Designing a nanobody against a Cyanovirin-N domain-containing protein

The target is a Cyanovirin-N domain-containing protein from Eurotiales, possibly a single domain of it: MSFHTSCQDIHIVHEDGSTMLCCVARDRHGEFHHRKIRLDQHIGNTDGWFIWGGENFTDSASDVRLEMTEHGPKLVANLRTRDGGSRGLQGIMLSDKIANEDGRLRFLGA

The starting nanobody, numbered sequentially rather than by an antibody scheme: QVQLVESGGGLVQAEGSLRLSCLVSGDTFSYALLGWYRQAPGKQREFVARIFGSGITHYADSVRGRFTISKDNSKKTLYLQMGSLQPEDTAVYYCRLSYFDTYWGQGTQVTVSS

Backbone model:
């Protein structure tokens, strides 16, 4: 279920106003494929917190990056709160809802 | 437009060495997943070695310790140093580049005589 153990070169890029998660994902035959998934289709900002099942977190984020942890890649950013403030750097563990399914990245649902 | 041209194949005696090269055109060489595959007569093409954009390498169990994959980004050239060659290494060797699309070279023959 954790895609970081079956994927190489995990990173993010900014593309078309969105944050893309990119990697080289292993399929069931042991072959590797370049894949990307648009995180803004699945992650949002609710009052300064990351939320799965939301959208467009990038529109209200700054300092967006990945931190590689022992439990997989953690997306981190500063997120604007409802009143315009900040809660400091926030994080969300991508392997909680993103998986490598036979060499393709999948959102597992909120 | 990505083109891959292999070279360095030939006839070699058992326990010998060869170095294969794959010259790659295009701008994706340094980022791409690069690899060597081989196909012996009557067999399916099989994985030999790969090198990721990061430089991490993987090898098939049958060649681990005997073959070394490497690359030179400035020359856009992928290499396979093959040592301790055995007759079962006889095959056409293909280089492969993958960066969202996949491209194959034409192949170079390696023949290991006993």
């Amino acid at each position: 279920m954790s895609f970081h153990t079956s994927c190489q070169d995990i990173h993010i890029v900014h593309e078309d106003g969105s944050t893309m998660l990119c990697c080289v994902a292993r399929d069931r035959h042991g072959e590797f494929h370049h894949r990307k998934i648009r995180l803004d289709q699945h992650i949002g900002n609710t009052d300064g917190w990351f939320i799965w099942g939301g959208e467009n977190f990038t529109d209200s984020a700054s300092d967006v990056r990945l931190e590689m942890t022992e439990h997989g890649p953690k997306l981190v950013a500063n997120l604007r709160t409802r009143d315009g403030g900040s809660r400091g750097l926030q994080g969300i563990m991508l392997s909680d809802k993103i998986a490598n399914e036979d060499g393709r990245l999948r959102f597992l649902g909120a | 437009q990505v083109q891959l041209v292999e070279s360095g194949g030939g006839l070699v005696q058992a326990e010998g060495s060869l170095r294969l090269s794959c010259l790659v055109s295009g701008d994706t060489f340094s980022y791409a997943l690069l690899g060597w595959y081989r196909q012996a007569p009557g067999k399916q093409r099989e994985f030999v070695a790969r090198i990721f954009g990061s430089g991490i390498t993987h090898y098939a169990d049958s060649v681990r310790g005997r073959f070394t994959i490497s690359k030179d980004n400035s020359k856009k050239t992928l290499y396979l140093q093959m040592g301790s060659l055995q007759p079962e290494d006889t095959a056409v060797y293909y280089c492969r580049l993958s960066y969202f699309d996949t491209y194959w070279g034409q192949g170079t023959q390696v023949t290991v005589s006993s």

All structures and outcomes here are computed predictions, and none has been measured in the laboratory.

1. What does p.His58Asn + p.Tyr99Ser do to the starting nanobody? These binder residues, in CDR2 and CDR3, have no assignable contacts because the start cannot be placed reliably on the target. The variant underperforms in silico. It also lacks a dependable pose, so contacts offer no explanation, and the start remains the incumbent.

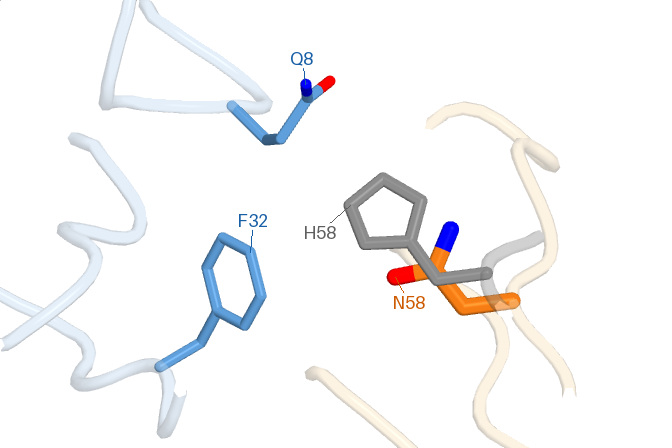
p.His58Asn near target Gln8 and Phe32, with the old side chain gray, the new one orange and target residues blue. In every panel, a dashed line is a polar contact in that particular model; some don't hold up in repeat predictions, and the text doesn't count them.

2. How does p.Arg50Val fare, trading a long, positive CDR2 side chain with no known partner yet for a short hydrophobic one? It is predicted to be deleterious and is dropped. With neither design placed convincingly, the structural cause is unclear.

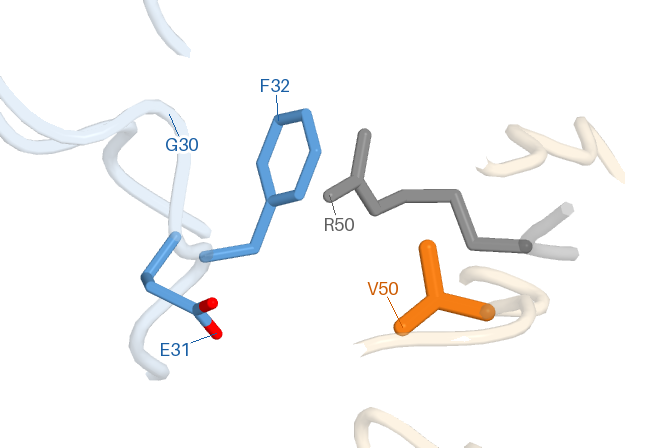
p.Arg50Val beside target Gly30, Glu31 and Phe32.

3. What follows from p.Gly53Arg, which adds a charged side chain at a CDR2 position with no established contacts? The modelled interaction gets stronger, and this variant becomes the incumbent. A credible pose appears, with Arg53 hydrogen-bonding through its backbone to target Asp9 and also to target His11. Arginine's reach and hydrogen-bond donors probably help anchor the loop on this polar patch.

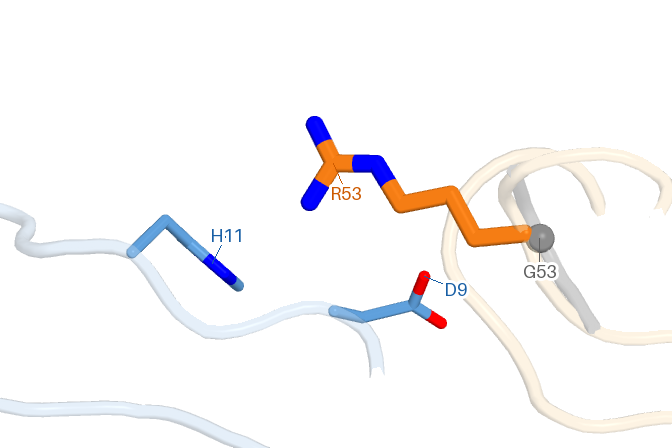
p.Gly53Arg with target Asp9 and His11.

4. Where does p.Ile56Tyr + p.Tyr99Ser lead? In the incumbent, CDR2's Ile56 only grazes target Gln8, while Tyr99 rests against target His34. The modelled interface deteriorates sharply, and both substitutions are discarded. The pose becomes uncertain. Losing the ring against His34 is a plausible cause, although added bulk at 56 could contribute.

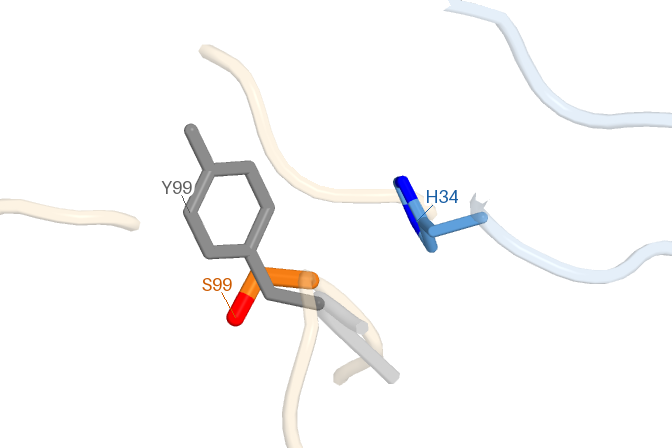
p.Tyr99Ser next to target His34.

5. What is the effect of p.Arg53Lys + p.Ile56Ala? The first keeps a positive charge at the residue bonded to target Asp9 and His11, and the second trims the side chain brushing Gln8. The pair is predicted to destabilize the complex, so the incumbent stays. No reliable placement remains. Lysine may be unable to reproduce arginine's hydrogen-bond geometry, but the alanine's share is unknown.

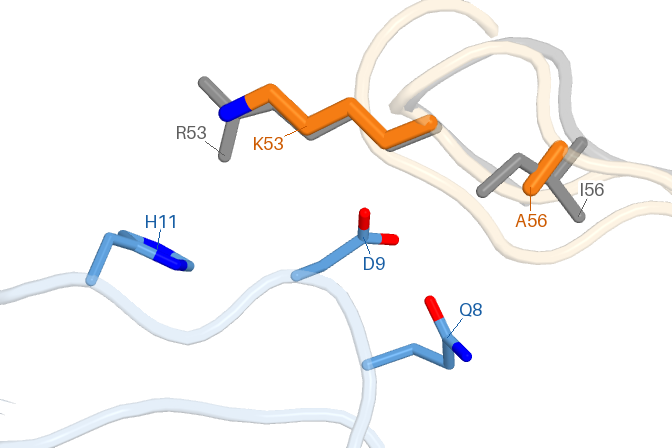
p.Arg53Lys + p.Ile56Ala with target Gln8, Asp9 and His11.

6. How does the interface respond to p.Arg50Trp? The binder's Arg50 now forms a salt bridge with target Glu31 and lies against target Phe32. The modelled interaction gets much weaker, and the substitution is rejected. The variant has no trustworthy pose. Tryptophan could in principle stack on a phenylalanine but cannot balance a glutamate's charge, which suggests, in keeping with the earlier valine, that hydrophobic contact is not enough here.

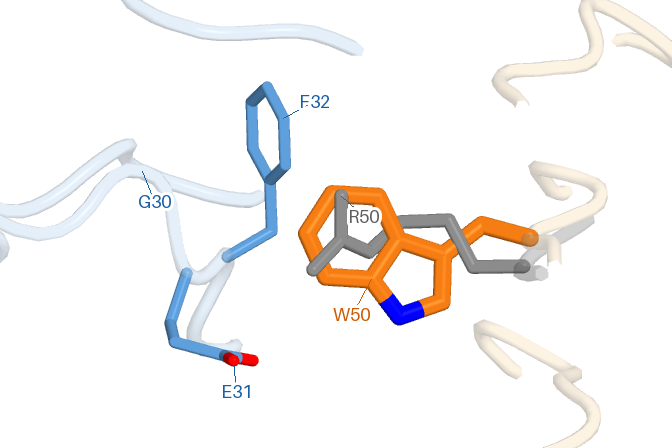
p.Arg50Trp facing target Gly30, Glu31 and Phe32.

7. What comes of p.Phe52Glu + p.Ser98Asn? Phe52 in CDR2 nestles against target Gln8, Val24 and Phe32, and Ser98 in CDR3 hydrogen-bonds to target His34 through its own backbone. This variant underperforms badly in silico and is set aside. Its position on the target is unresolved. Putting a carboxylate against a largely nonpolar patch is probably costly, though the asparagine is not tested separately.

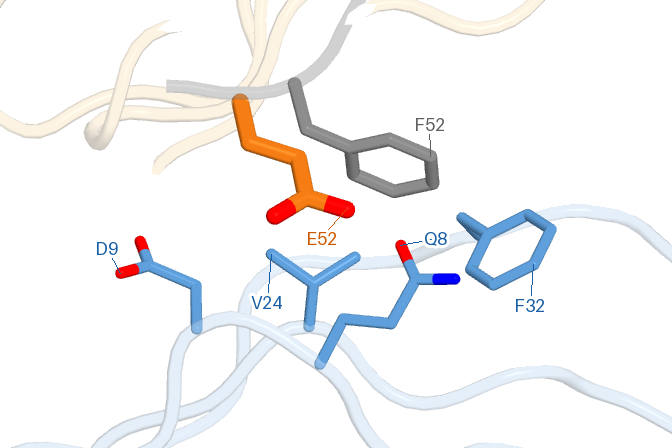
p.Phe52Glu among target Gln8, Asp9, Val24 and Phe32.

8. What happens with p.Arg50Asp + p.Phe52Val? One reverses the charge paired with target Glu31, and the other shrinks the side chain covering Gln8, Val24 and Phe32. The combination is predicted to be strongly deleterious, leaving the incumbent in place. The model no longer settles on a pose. Aspartate would be expected to repel Glu31, and valine may leave the neighbouring patch poorly filled.

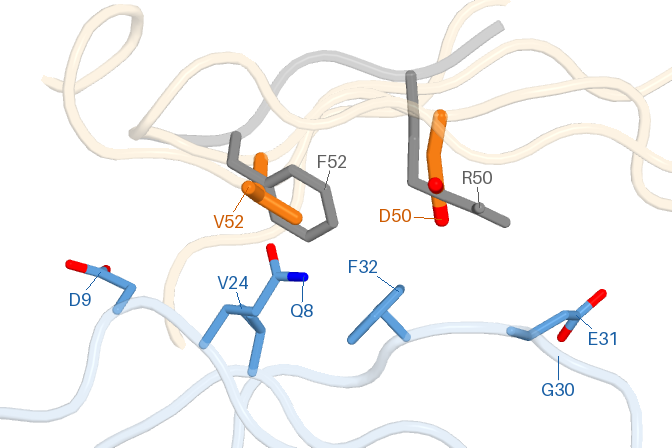
p.Arg50Asp + p.Phe52Val with target Gln8, Val24, Glu31 and Phe32.

9. And p.Ala32Val + p.Arg50Asp? Here the same reversal opposite target Glu31 accompanies a larger side chain at CDR1's Ala32, which lightly touches target His34. The modelled interface deteriorates severely, and neither substitution is kept. Again no pose is dependable. The recurring loss of Arg50's salt bridge could account for this, so little can be concluded about the valine.

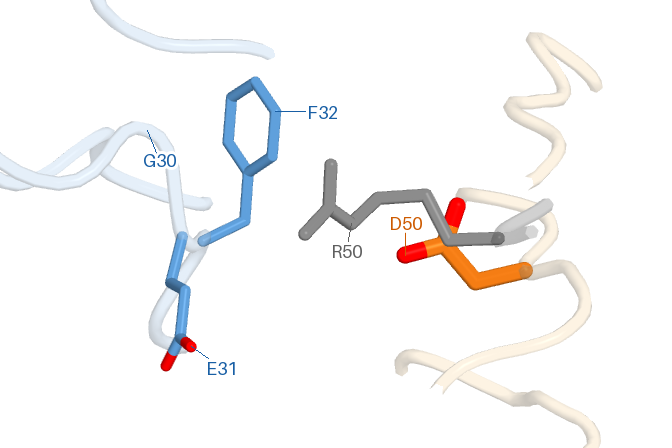
p.Arg50Asp near target Gly30, Glu31 and Phe32.

10. What does p.Tyr31Phe + p.Phe52Tyr achieve by removing one hydroxyl and adding another? Tyr31 in CDR1 just reaches target His34, while Phe52 sits on Gln8, Val24 and Phe32. The exchange is predicted to destabilize the complex greatly and is not retained. The placement turns unreliable. A hydroxyl at 52 may fit poorly against the nonpolar surface, although the substitution at 31 could matter too.

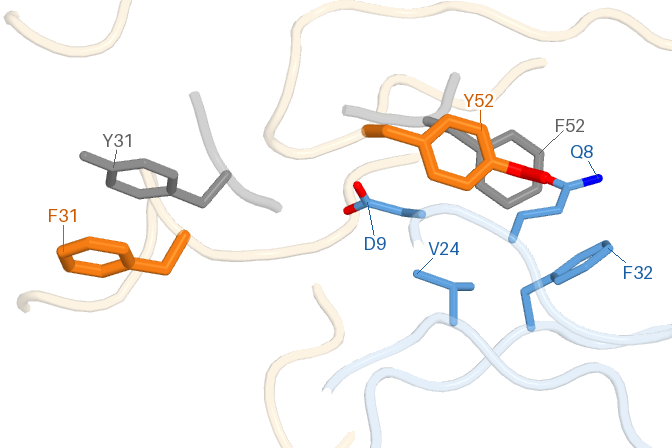
p.Tyr31Phe + p.Phe52Tyr, shown with target Gln8, Asp9, Val24 and Phe32.

11. How do the large aromatics of p.Leu33Tyr + p.Arg53Trp fare? CDR1's Leu33 leans on target Phe32, and Arg53 holds target Asp9 and His11. The modelled interaction gets far weaker, so the incumbent stands. No convincing pose is found. Tryptophan removes the arginine that first brought one, and tyrosine may crowd the space beside Phe32, but their effects cannot be separated.

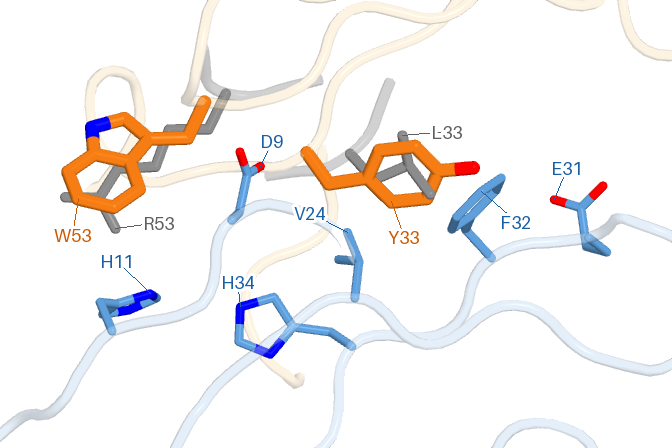
p.Leu33Tyr + p.Arg53Trp with target Asp9, His11, Phe32 and His34.

12. What about p.Phe52Tyr + p.Ser98Ala? These alter the ring on target Gln8, Val24 and Phe32 and the residue whose backbone bonds to target His34. In silico, the variant underperforms by a wide margin and is dropped. Its pose is uncertain. Alanine can still make a backbone hydrogen bond, so suspicion falls on Tyr52, shared with variant 10, without proving it responsible.

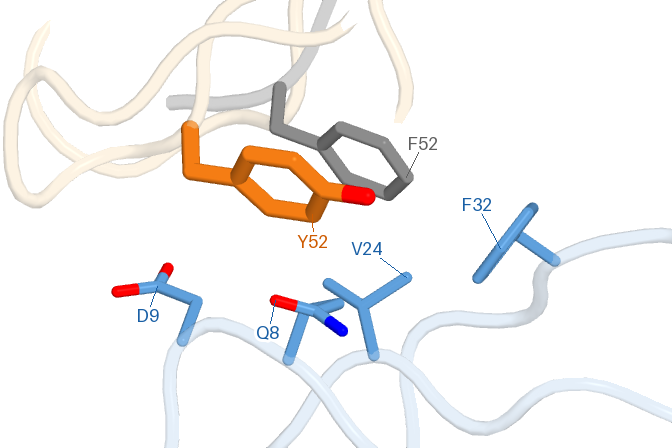
p.Phe52Tyr beside target Gln8, Asp9, Val24 and Phe32.

13. What results from p.Leu33Thr + p.Ser98Glu? This shortens the side chain resting on target Phe32 and lengthens the residue with a backbone bond to target His34. The modelled interface improves, and both substitutions enter the incumbent. Thr33 only skims target Val24 and His34. Glu98 keeps the backbone bond, adds hydrogen bonds to the backbone and side chain of His34, and packs against target His33. A long hydrogen-bond acceptor seems well suited to these histidines, though the threonine may share the credit.

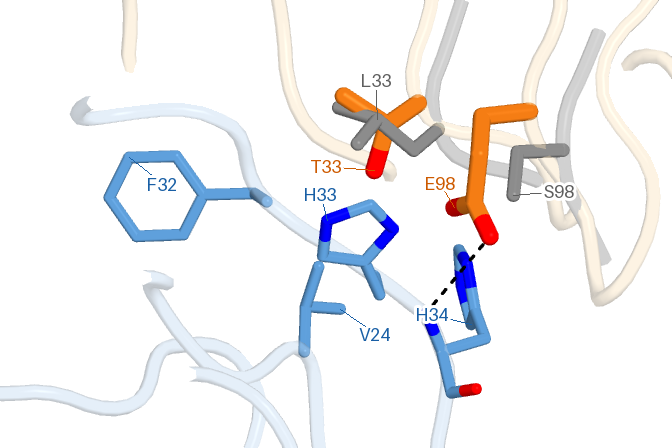
p.Leu33Thr + p.Ser98Glu with target Val24, Phe32, His33 and His34.

14. What does p.Ala32Tyr + p.Tyr99Trp do around target His34? The binder's Ala32 makes glancing contact with it, and Tyr99 lies against it. The pair is predicted to be highly deleterious and is discarded. The nanobody loses its well-defined placement. Enlarging both side chains may overcrowd the histidine, although either alone might be responsible.

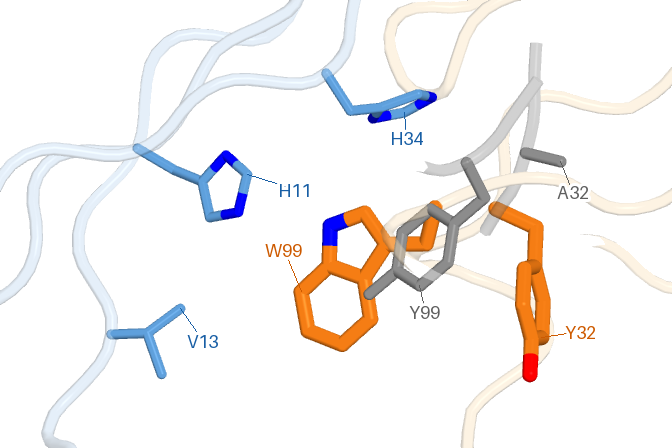
p.Ala32Tyr + p.Tyr99Trp near target His11, Val13 and His34.

15. How does p.Tyr31Ser + p.Ser54Thr compare with the incumbent? Tyr31 now hydrogen-bonds to target His34 through its own backbone, while CDR2's Ser54 makes only faint contact with target Asp9. The variant outperforms by a large margin in silico and becomes the incumbent. Ser31 preserves the backbone bond, which evidently needs no ring, and Thr54 packs against Asp9. Nearby, Arg53 gains a salt bridge to Asp9, and Phe52 regains packing on target Val24. The extra methyl at 54 and reduced bulk at 31 may let the loops seat more closely, but neither is tested alone.

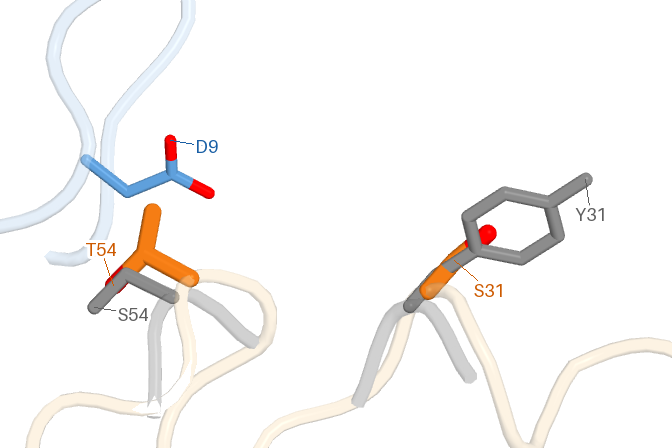
p.Tyr31Ser + p.Ser54Thr, shown with target Asp9.

16. What is the consequence of p.Arg96His + p.Tyr99Ser in CDR3? Arg96 forms a salt bridge with target Glu31, and Tyr99 presses on target His34. The modelled interaction gets much weaker, and the incumbent is retained. The nanobody adopts a different pose, where His96 has no consistent partner and Ser99 just grazes target Gln41. Shorter, mostly neutral histidine is probably a poor replacement for arginine, and serine gives up the ring packing as well.

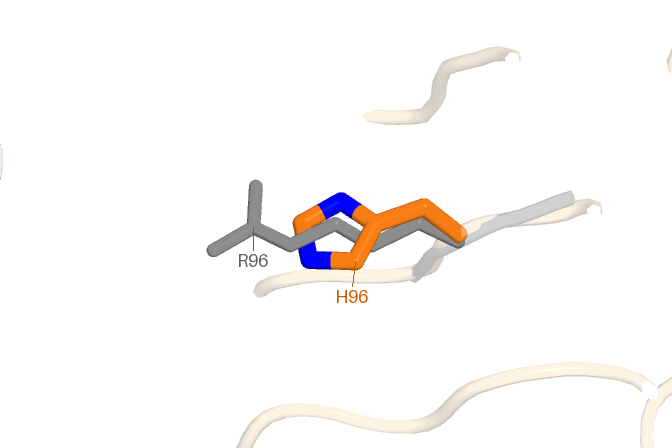
p.Arg96His, with the old binder laid onto the new pose and no target residue close enough to be drawn.

The best design overall is variant 15, carrying p.Tyr31Ser + p.Leu33Thr + p.Gly53Arg + p.Ser54Thr + p.Ser98Glu. It far outperforms the start in silico, and its interface is predicted with confidence.

Its sequence is: QVQLVESGGGLVQAEGSLRLSCLVSGDTFSSATLGWYRQAPGKQREFVARIFRTGITHYADSVRGRFTISKDNSKKTLYLQMGSLQPEDTAVYYCRLEYFDTYWGQGTQVTVSS

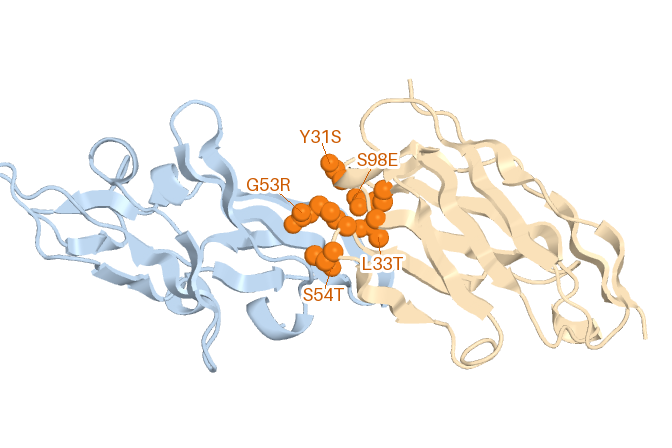
The whole final complex, with the target pale blue, the binder pale orange and side chains that differ from the start as orange spheres.

The predictions favor a binder that covers the target strand from Glu31 to Lys36 and reaches the loop at Gln8 and Asp9. The target's acidic residues call for arginines: Arg50 and Arg96 pair with Glu31, which framework Tyr37 also hydrogen-bonds, and Arg53 pairs with Asp9, supported by the packing of Thr54. Target Phe32 is covered by the binder's Arg50, His58 and Phe52, whose plain aromatic ring also spans Gln8 and Val24.

Around target His34, the models favor hydrogen bonds from Glu98 and the backbone of Ser31, together with packing from Tyr99 and Phe100, the latter extending to target Arg35 and Lys36. Small side chains at binder positions 31 to 33 appear to suit this arrangement.

The predictions argue against replacing the arginines, altering Phe52 or Tyr99, or adding aromatic bulk at 32, 33 or 56. Only the preferences for arginine at 50 and for arginine over glycine at 53 rest on single substitutions; the others are inferred from pairs and are less certain.